Design review of a minibinder against a SegE-like GIY-YIG protein

The target is a putative endonuclease from Enterobacterales, a SegE-like GIY-YIG domain-containing protein; the sequence used may be a single domain of it.

Target sequence: MIWNIFYPDEFSIDDVYENAAFVYMIQFTNTNEYYFGVKQVYKALKDVSKLTQQTRESNWLEYISSSKSVKERIQAGEPFRKTILWMFPTLQQASNLETALISIFGTHPLNINQAIMTKQRLKKDNGYQFSVLQRIMGDLS

Starting binder, 82 residues: SPAPPEQVARAIREVRERFEELMAELGKGGTYQEWKAAFKEFFEEVRELAEARQSEEIELVALEHARPFYIWLAEEERARAQ

Predicted complex (target, then binder):
């Protein structure tokens, strides 16, 4: 299954290679349960400004989730969608958004995230991540 | 309906040839924005071709070219900043 793009007017799938990481959502279409995650585009690359010819691609195209329970349900054949919500030039930005989304939605009865990641540095970006969060929060609500 | 396998194979060869021509042209010079715009145009043309042929395989081949393009783009921008 190829990734869906939540905002096709903002991104096409090729744009992942201009970024270090993206925030994604898995939704099981039979139950409407959903999971947020983050995925690096390149192995061991946290900032796309350091991209070189030696940088190796991750398994992002085939990637499902780090969650054992999500992977097991997909392998068992449950119908699902995987969707890229937003892409970022740094892993830190993507992780911050993931943490914010899990904090907002994680206690919803249909959310299946089990933990909040809280070890993230915060860098000022003139409100960019805040505006992205507001947009996604509104569109998912 | 999906295009016959021979038509898909020919389209894939054309996509690869078009990409080589694109990179040769971009190598003559330009700006980050011009290079990215040219690649986005190439990718959109291939996406339209993939849709017309009802072939995901054609789109995946174009995506295989995105990685080397963006690596090239990053290195060209870095070299310019040096």
């Amino acid at each position: 299954m190829i990734w869906n793009i939540f905002y096709p007017d903002e991104f096409s799938i090729d744009d992942v290679y201009e970024n270090a990481a993206f925030v994604y959502m898995i939704q099981f279409t039979n139950t409407n349960e959903y999971y947020f995650g983050v995925k690096q585009v390149y192995k061991a690359l946290k900032d796309v400004s350091k991209l070189t010819q030696q940088t190796r691609e991750s398994n992002w195209l085939e990637y499902i989730s780090s969650s054992k329970s999500v992977k097991e349900r997909i392998q068992a054949g449950e119908p699902f969608r995987k969707t890229i919500l937003w892409m970022f030039p740094t892993l830190q930005q993507a992780s911050n958004l993931e943490t914010a989304l899990i904090s907002i939605f994680g206690t919803h009865p249909l959310n299946i995230n089990q933990a909040i990641m809280t070890k993230q540095r915060l860098k000022k970006d003139n409100g960019y991540q805040f505006s992205v969060l507001q947009r996604i929060m509104g569109d998912l609500s | 309906s999906p295009a016959p396998p021979e038509q898909v194979a020919r389209a894939i060869r054309e996509v690869r040839e078009r990409f080589e021509e694109l990179m040769a042209e971009l190598g003559k010079g330009g700006t980050y924005q011009e290079w990215k715009a040219a690649f986005k145009e190439f990718f959109e043309e291939v996406r339209e071709l993939a849709e017309a042929r009802q072939s995901e395989e054609i789109e995946l081949v174009a995506l295989e070219h995105a990685r080397p393009f963006y690596i090239w783009l990053a290195e060209e921008e870095r070299a310019r900043a040096q």

The site centers on a largely acidic helical stretch of the target, comprising Ile13, Asp14, Asp15, Tyr17 and Glu18, and on loop residues from Val48 to Glu57. The binder's second helix faces the acidic stretch, while its third runs across target Tyr17 toward the loop. All structures and effects described here are model-based predictions, and none has been tested experimentally. Each mutant is built on the current lead, initially the starting binder, and residues belong to the binder unless assigned to the target.

The first mutant, p.Ala74Lys, replaces a third-helix alanine that rests against target Leu51. Per the model, it probably enhances recognition of the target, and it becomes the current lead. Lys74 keeps that contact and also reaches target Val48, suggesting that its longer aliphatic stem covers more of the loop.

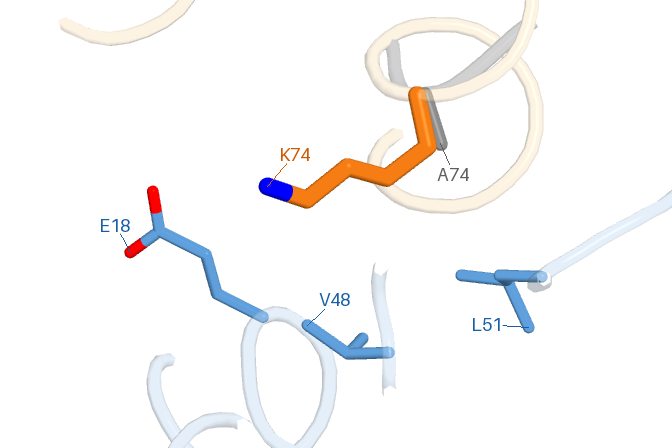
The p.Ala74Lys site, with the old side chain gray, the new one orange, and target Glu18, Val48 and Leu51 blue. Each close-up shows one of several predicted models, with close polar atoms joined by dashes; the text goes by what most predictions agree on, which may be fewer bonds.

Next come p.Glu59Met, p.Ala66Tyr and p.Tyr70Asp on the third helix. Glu59 has no steady partner, Ala66 lies against target Asp14 and Tyr17, and Tyr70 against target Tyr17 and Glu18. As modeled, the combination appears to impair binding severely and is dropped. No reliable pose emerges. Crowding at position 66 and a new carboxylate facing the acidic stretch are both plausible causes.

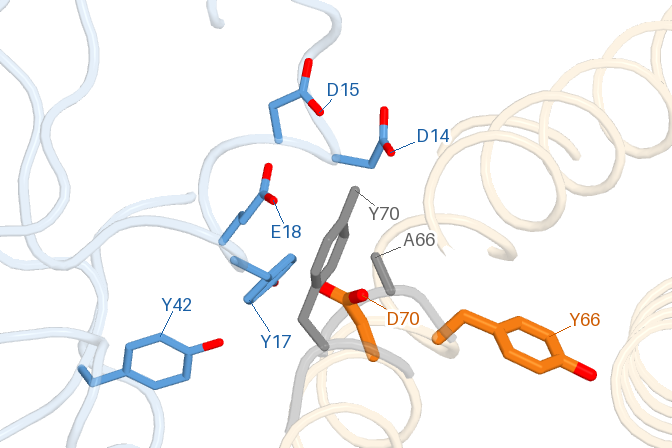
p.Tyr70Asp and p.Ala66Tyr overlaid on the earlier pose, with target Asp14, Asp15, Tyr17 and Glu18.

On the second helix, p.Lys36Arg changes a lysine that touches target Glu18 and forms a salt bridge with it. The variant is predicted to bind about as tightly as the current lead, so lysine stays. Arg36 bridges to target Asp15 as well, but may add little where a positive charge is already present.

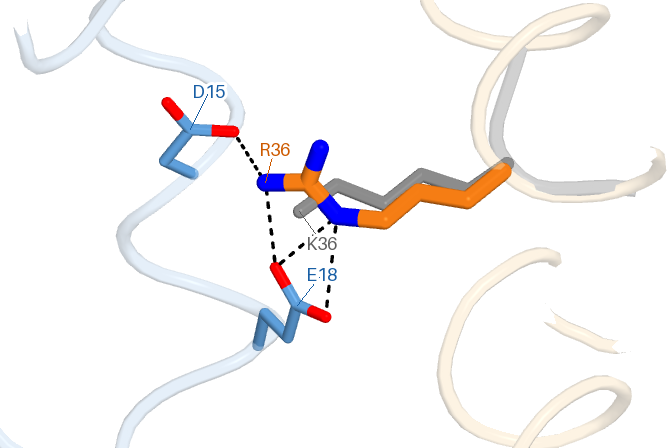
p.Lys36Arg with target Asp15 and Glu18.

The substitutions p.Val15Ile and p.Gly27Ala in the first helix and p.Arg53Tyr in the second alter residues with no steady target contact. Per the model, they probably enhance recognition, and all are carried forward. The new side chains also stay off the target, but Glu59 gains target Ile2 and Tyr70 gains target Asp14, while Leu63 loses target Asp14, Tyr17 and Trp60. Better internal packing or helix stability could be responsible, though no single substitution can be credited.

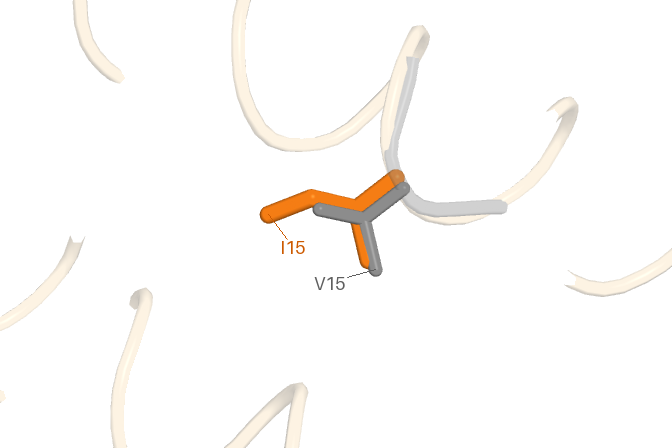
p.Val15Ile, with no target residue near enough to draw.

The second helix next receives p.Phe39Tyr, p.Lys40Tyr and p.Phe43Asn. Both phenylalanines touch target Asp14, and Phe43 also meets target Ile13. Lys40 hydrogen-bonds to target Ser12 and pairs with target Asp14 and Asp15. This set appears in the model to impair binding greatly and is not kept. The tyrosines only graze the target, while Asn43 and Arg47 make polar contacts with target Asp14. These probably cannot replace the lysine's salt bridges and the aromatic packing.

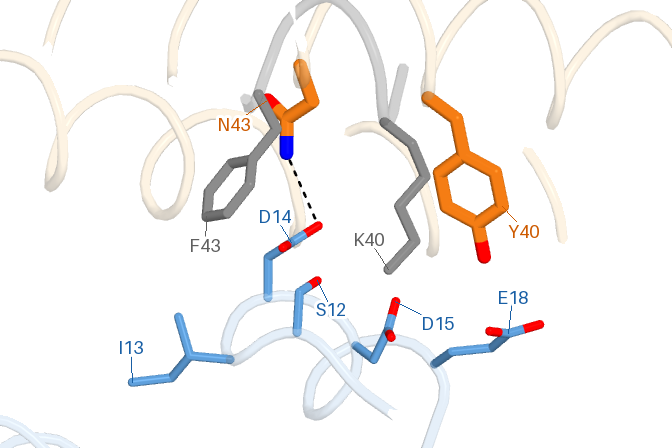
p.Lys40Tyr and p.Phe43Asn with target Ser12, Ile13, Asp14, Asp15 and Glu18.

Another mutant combines p.Tyr32Asn, p.Lys40Tyr, p.Leu63Val and p.Lys74Tyr. On the target, the old residues respectively engage Glu18, the Ser12 and aspartate cluster, Ile13, and Val48 with Leu51. The variant is predicted to bind far less tightly than the current lead and is discarded. It cannot be placed with confidence, so contacts offer no explanation, although losing the Lys40 charge is again a candidate.

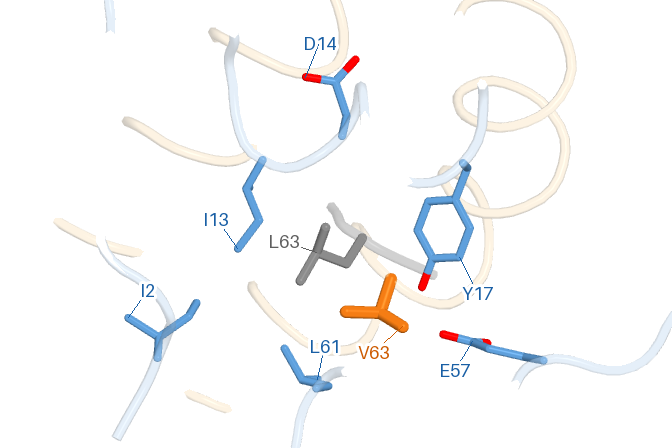
p.Leu63Val overlaid on the earlier pose, with target Ile13, Asp14, Tyr17 and Leu61.

The set p.Leu60Ser, p.Ala66Glu, p.Glu75Trp and p.Arg78Gln spans the third helix. Leu60 brushes target Leu61, and Ala66 sits against target Asp14 and Tyr17. Glu75 hydrogen-bonds to target Gln53, and Arg78 to the backbone of target Ser49 and Leu51. Per the model, the set probably impairs recognition severely, and the current lead stands. No dependable pose results. Repulsion between Glu66 and target Asp14, or loss of the loop hydrogen bonds, might contribute.

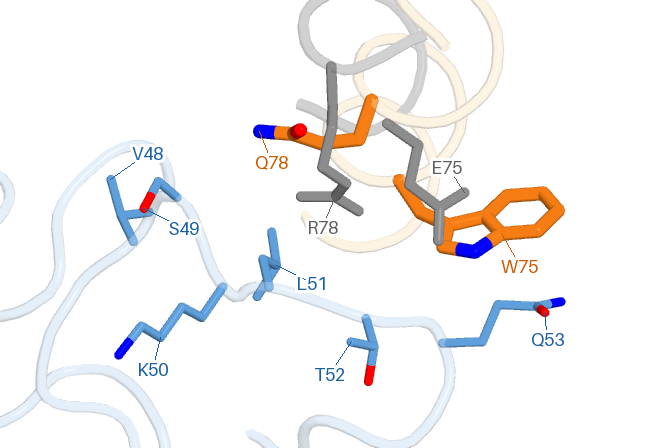
p.Glu75Trp and p.Arg78Gln beside target residues Val48 through Gln53.

Also on that helix are p.Glu59Arg, p.Arg67Leu, p.Ile71Val and p.Arg78Ile. Glu59 touches target Ile2; Arg67 meets target Tyr17, Glu57 and the Thr55 backbone; Ile71 rests on target Leu51 and Gln53; and Arg78 holds the loop backbone. Modeled together, they appear to impair binding greatly and are set aside. Leu67 lies against target Tyr17, Tyr42 and Glu57, but Arg59 and Val71 make only glancing contact and Ile78 has no steady partner. The shorter side chains likely loosen the hold on the loop.

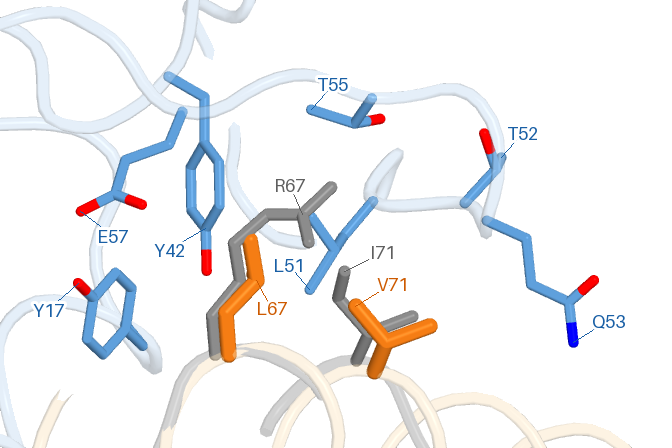
p.Arg67Leu and p.Ile71Val with target Tyr17, Tyr42, Leu51, Gln53 and Glu57.

Of the residues changed by p.Ala9Glu, p.Glu20Ala, p.Arg47Met and p.Pro68Glu, only Arg47 reaches the target, lightly, at Ile13. This variant is predicted to bind more tightly than the current lead and replaces it. Met47 remains marginal and the others stay clear. Leu63 regains target Tyr17, and Arg67 gains target Tyr42 while releasing target Thr55; Lys36 and Lys40 lose some packing. These shifts do not clearly explain the gain. Removing a proline from the third helix may steady it, but that substitution is not isolated.

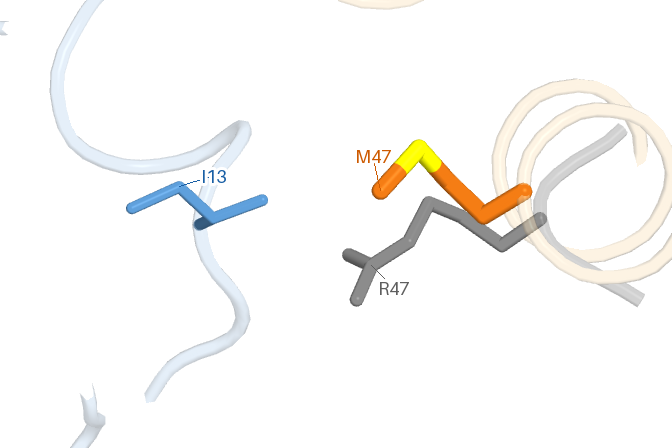
p.Arg47Met with target Ile13.

The following mutant carries p.Phe39Leu, p.Phe43Tyr and p.Leu63Arg. The phenylalanines between them cover target Ile13 and Asp14, and Leu63 touches target Ile13, Tyr17 and Leu61. Per the model, recognition is probably much impaired, so the mutant is dropped. Tyr43 preserves its contacts, but Leu39 scarcely reaches target Asp14, Arg63 loses target Ile13, and Ala66 and Tyr70 disengage from target Asp14. A charge at position 63 may be ill suited to this nonpolar patch.

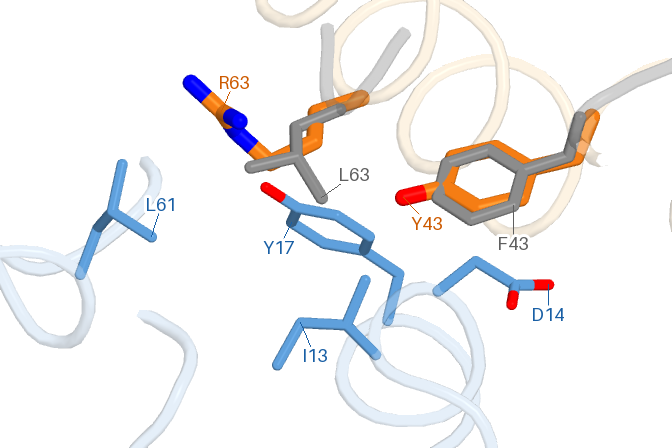
p.Leu63Arg and p.Phe43Tyr with target Ile13, Asp14, Tyr17 and Leu61.

With p.Lys36Asn, p.Phe43Met, p.Leu63Phe and p.Ala66Ile, the changes fall on the salt bridge to target Glu18 and the packing around target Ile13, Asp14, Tyr17 and Leu61. The modeled set appears to impair binding sharply and is not adopted. The binder's placement is uncertain, but larger residues at 63 and 66 could overfill a close-fitting surface.

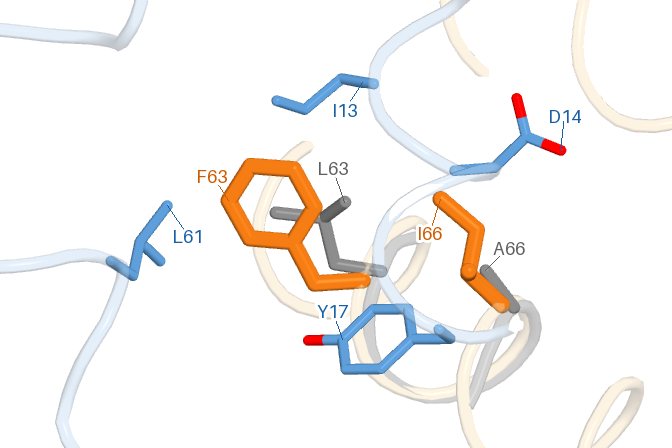
p.Leu63Phe and p.Ala66Ile overlaid on the earlier pose, with target Ile13, Asp14, Tyr17 and Leu61.

The single substitution p.Arg67Ala replaces a side chain that now lies along target Tyr17, Tyr42 and Glu57 and forms a salt bridge with that glutamate. The variant is expected to bind less tightly than the current lead, and arginine stays. Ala67 touches only target Tyr17, and Phe39 loses target Asp14. Both the reach and the charge of arginine probably matter.

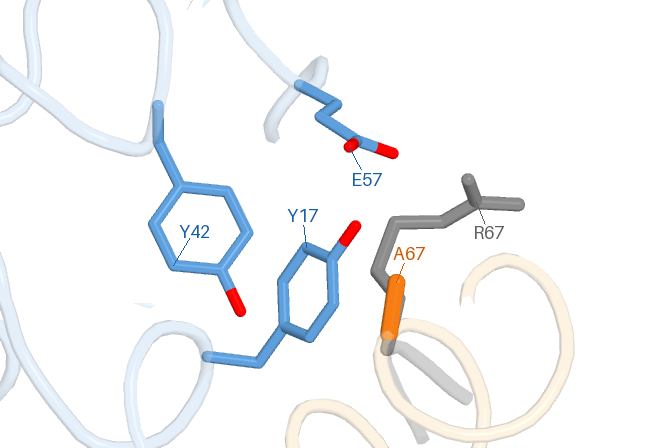
p.Arg67Ala with target Tyr17, Tyr42 and Glu57.

Next, p.Gln33Glu, p.Glu44Arg and p.Glu68Arg, all off the interface, accompany p.Lys74Ala, which reverts the residue lying on target Val48 and Leu51. Per the model, this probably leaves recognition intact, and the current lead is retained. Ala74 keeps only target Leu51. Either the lysine matters less in this background or the other substitutions offset its loss.

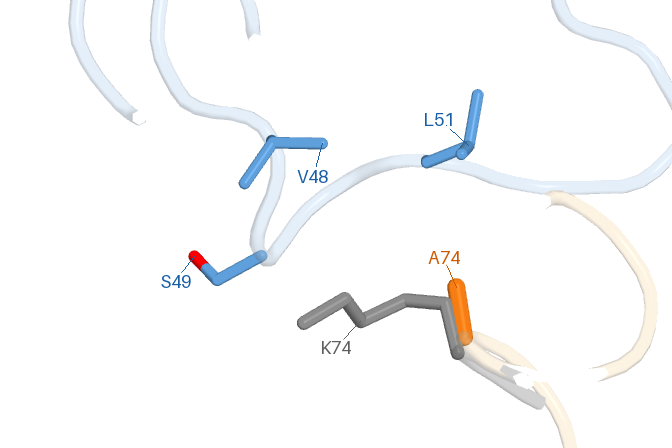
p.Lys74Ala with target Val48, Ser49 and Leu51.

A further mutant joins p.Lys40Asn, p.Tyr70Ser and p.Lys74His. Lys40 pairs with target Asp14 and Asp15, Tyr70 hydrogen-bonds to the same aspartates while covering target Tyr17 and Glu18, and Lys74 lies on the loop. In the model these appear to impair binding heavily, and none is kept. His74 preserves the loop contacts, whereas Asn40 only skims target Asp14 and Ser70 retains just target Tyr17. The cost therefore probably arises at the acidic stretch.

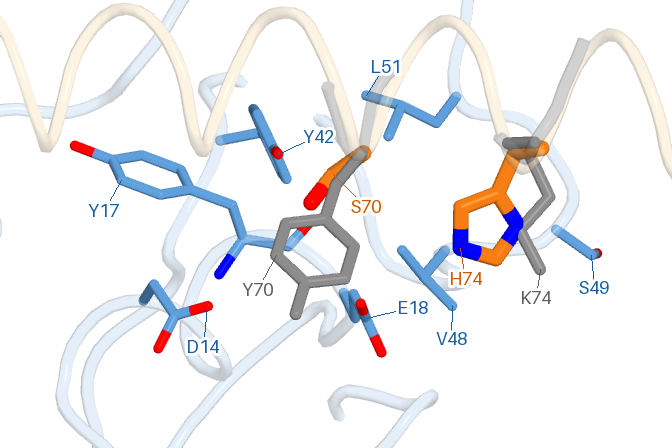
p.Tyr70Ser and p.Lys74His with target Asp14, Tyr17, Glu18, Val48 and Leu51.

The substitutions p.Lys40Gln, p.Met47Lys and p.Glu75Phe involve, respectively, those aspartate salt bridges, a faint contact with target Ile13, and a hydrogen bond to the backbone of target Gln53. The variant is computed to bind far less tightly than the current lead and is dropped. Gln40 still hydrogen-bonds to the aspartates, but Lys47 and Phe75 find no steady partner, and Phe39 and Leu63 lose packing. Neutral hydrogen bonds may be a poor replacement for charge at position 40, though the other substitutions could share responsibility.

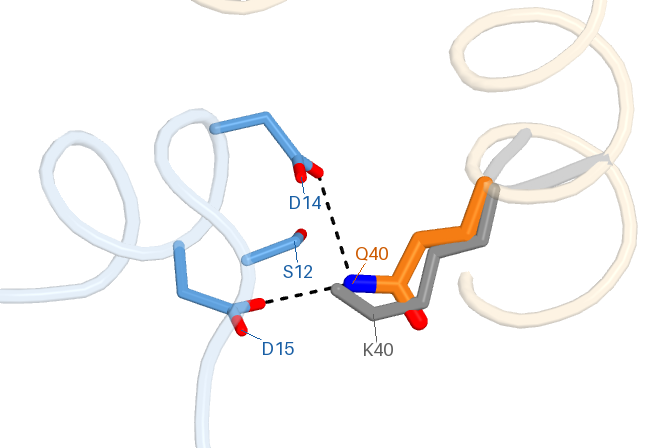
p.Lys40Gln with target Ser12, Asp14 and Asp15.

On its own, p.Ile71Tyr changes the residue resting on target Leu51 and Gln53. Per the model, it probably impairs recognition, so isoleucine remains. Tyr71 adds target Thr52, yet Leu63 loses target Ile13, Arg67 loses target Tyr42, and Lys74 loses target Leu51. The larger ring seems to gain its contact by displacing its neighbors.

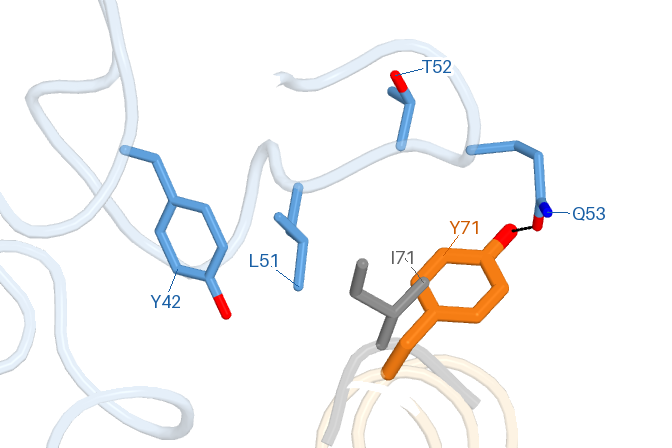
p.Ile71Tyr with target Tyr42, Leu51, Thr52 and Gln53.

Then come p.Leu63Met, p.Arg67Tyr and p.Glu75Gln, at residues that respectively meet the patch around target Ile13, pair with target Glu57, and bond to the backbone of target Gln53. As modeled, they appear to impair binding greatly and are not retained. Met63 adds target Trp60, Tyr67 adds target Arg56 and the Thr55 backbone, and Gln75 still bonds to target Gln53. The salt bridge to target Glu57 is gone, however, which may outweigh the extra packing.

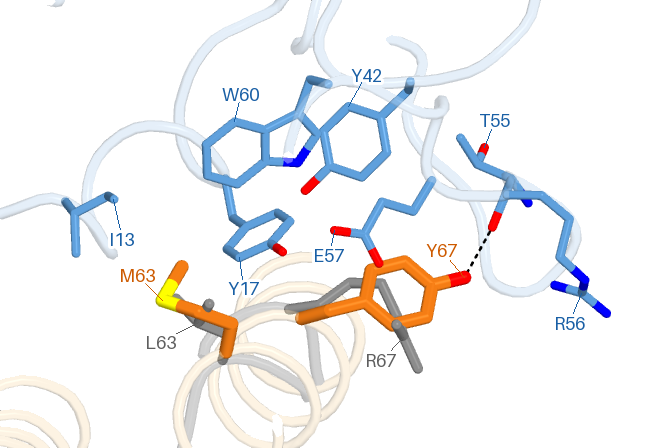
p.Leu63Met and p.Arg67Tyr with target Ile13, Tyr17, Tyr42, Arg56, Glu57 and Trp60.

Phenylalanines enter through p.Lys40Phe, p.Glu59Phe and p.Tyr70Phe. Lys40 and Tyr70 both bond to target Asp14 and Asp15, while Glu59 hardly reaches target Ile2. The variant is predicted to bind much less tightly than the current lead, which stands. No trustworthy pose is available, but removing both the lysine charge and the tyrosine hydroxyl would plausibly deprive the aspartates of polar partners.

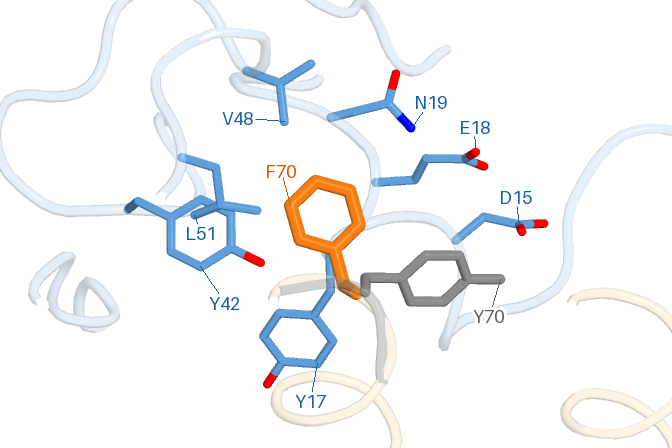
p.Tyr70Phe overlaid on the earlier pose, with target Asp15, Tyr17, Glu18 and Tyr42.

The substitution p.Arg67Phe puts a ring in place of the arginine that contacts target Tyr17, Tyr42 and Glu57. Per the model, it probably impairs recognition severely, and it is not kept. Phe67 touches the same residues without the salt bridge, while Phe39, Leu63 and Tyr70 each lose contact with part of the target's helical stretch. Since alanine also lacks the charge but costs less, the rigid ring probably disturbs the fit as well.

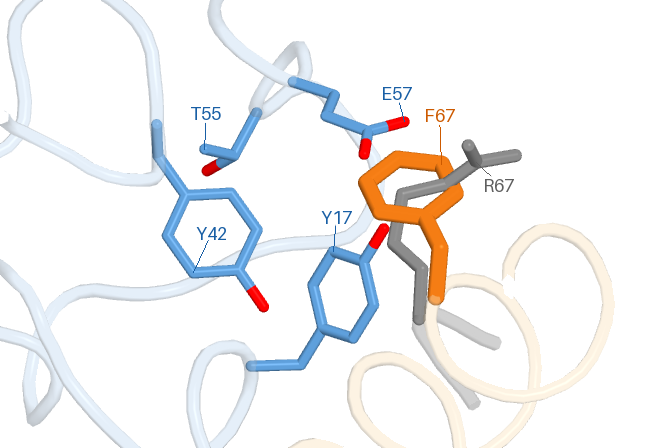
p.Arg67Phe with target Tyr17, Tyr42, Thr55 and Glu57.

The best design overall carries p.Ala9Glu, p.Val15Ile, p.Glu20Ala, p.Gly27Ala, p.Arg47Met, p.Arg53Tyr, p.Pro68Glu and p.Ala74Lys. It is predicted to be a far better binder than the starting design, with a confidently modeled interface.

Final sequence: SPAPPEQVERAIREIRERFAELMAELAKGGTYQEWKAAFKEFFEEVMELAEAYQSEEIELVALEHAREFYIWLKEEERARAQ

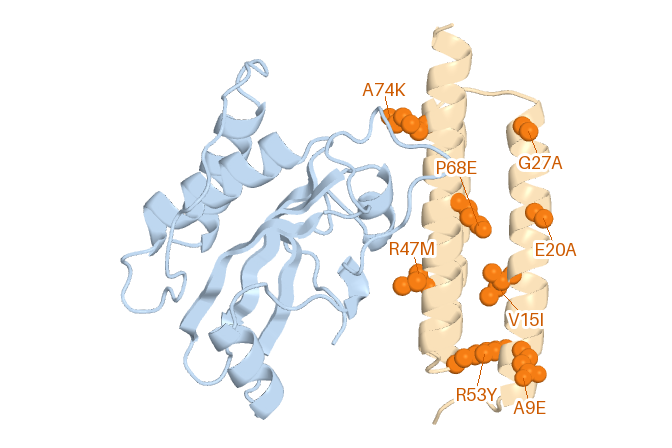
The whole final complex, with the target pale blue, the binder pale orange, and side chains that differ from the start as orange spheres.

The predictions favor a binder that meets this target's acids with positive charge: Lys40 at target Asp14 and Asp15, lysine or arginine at position 36 for target Glu18, and Arg67 at target Glu57, the last supported by single substitutions. Around target Ile13, Asp14 and Tyr17 they favor nonpolar Phe39, Phe43 and Leu63, a small Ala66, and Tyr70 with both ring and hydroxyl, although these preferences, like that for Lys40, rest on combined substitutions. Along the target loop they favor Ile71 for packing, Glu75 and Arg78 for hydrogen bonds to the backbone, and, less firmly, Lys74.

The predictions argue against neutral residues at 40 or 67, an acid facing the acidic stretch, and added bulk at 66 or 71, and extra contacts alone are no sign of improvement. With the interface side chains preserved, the most promising substitutions lie away from the target, where they may support the helices that present those side chains.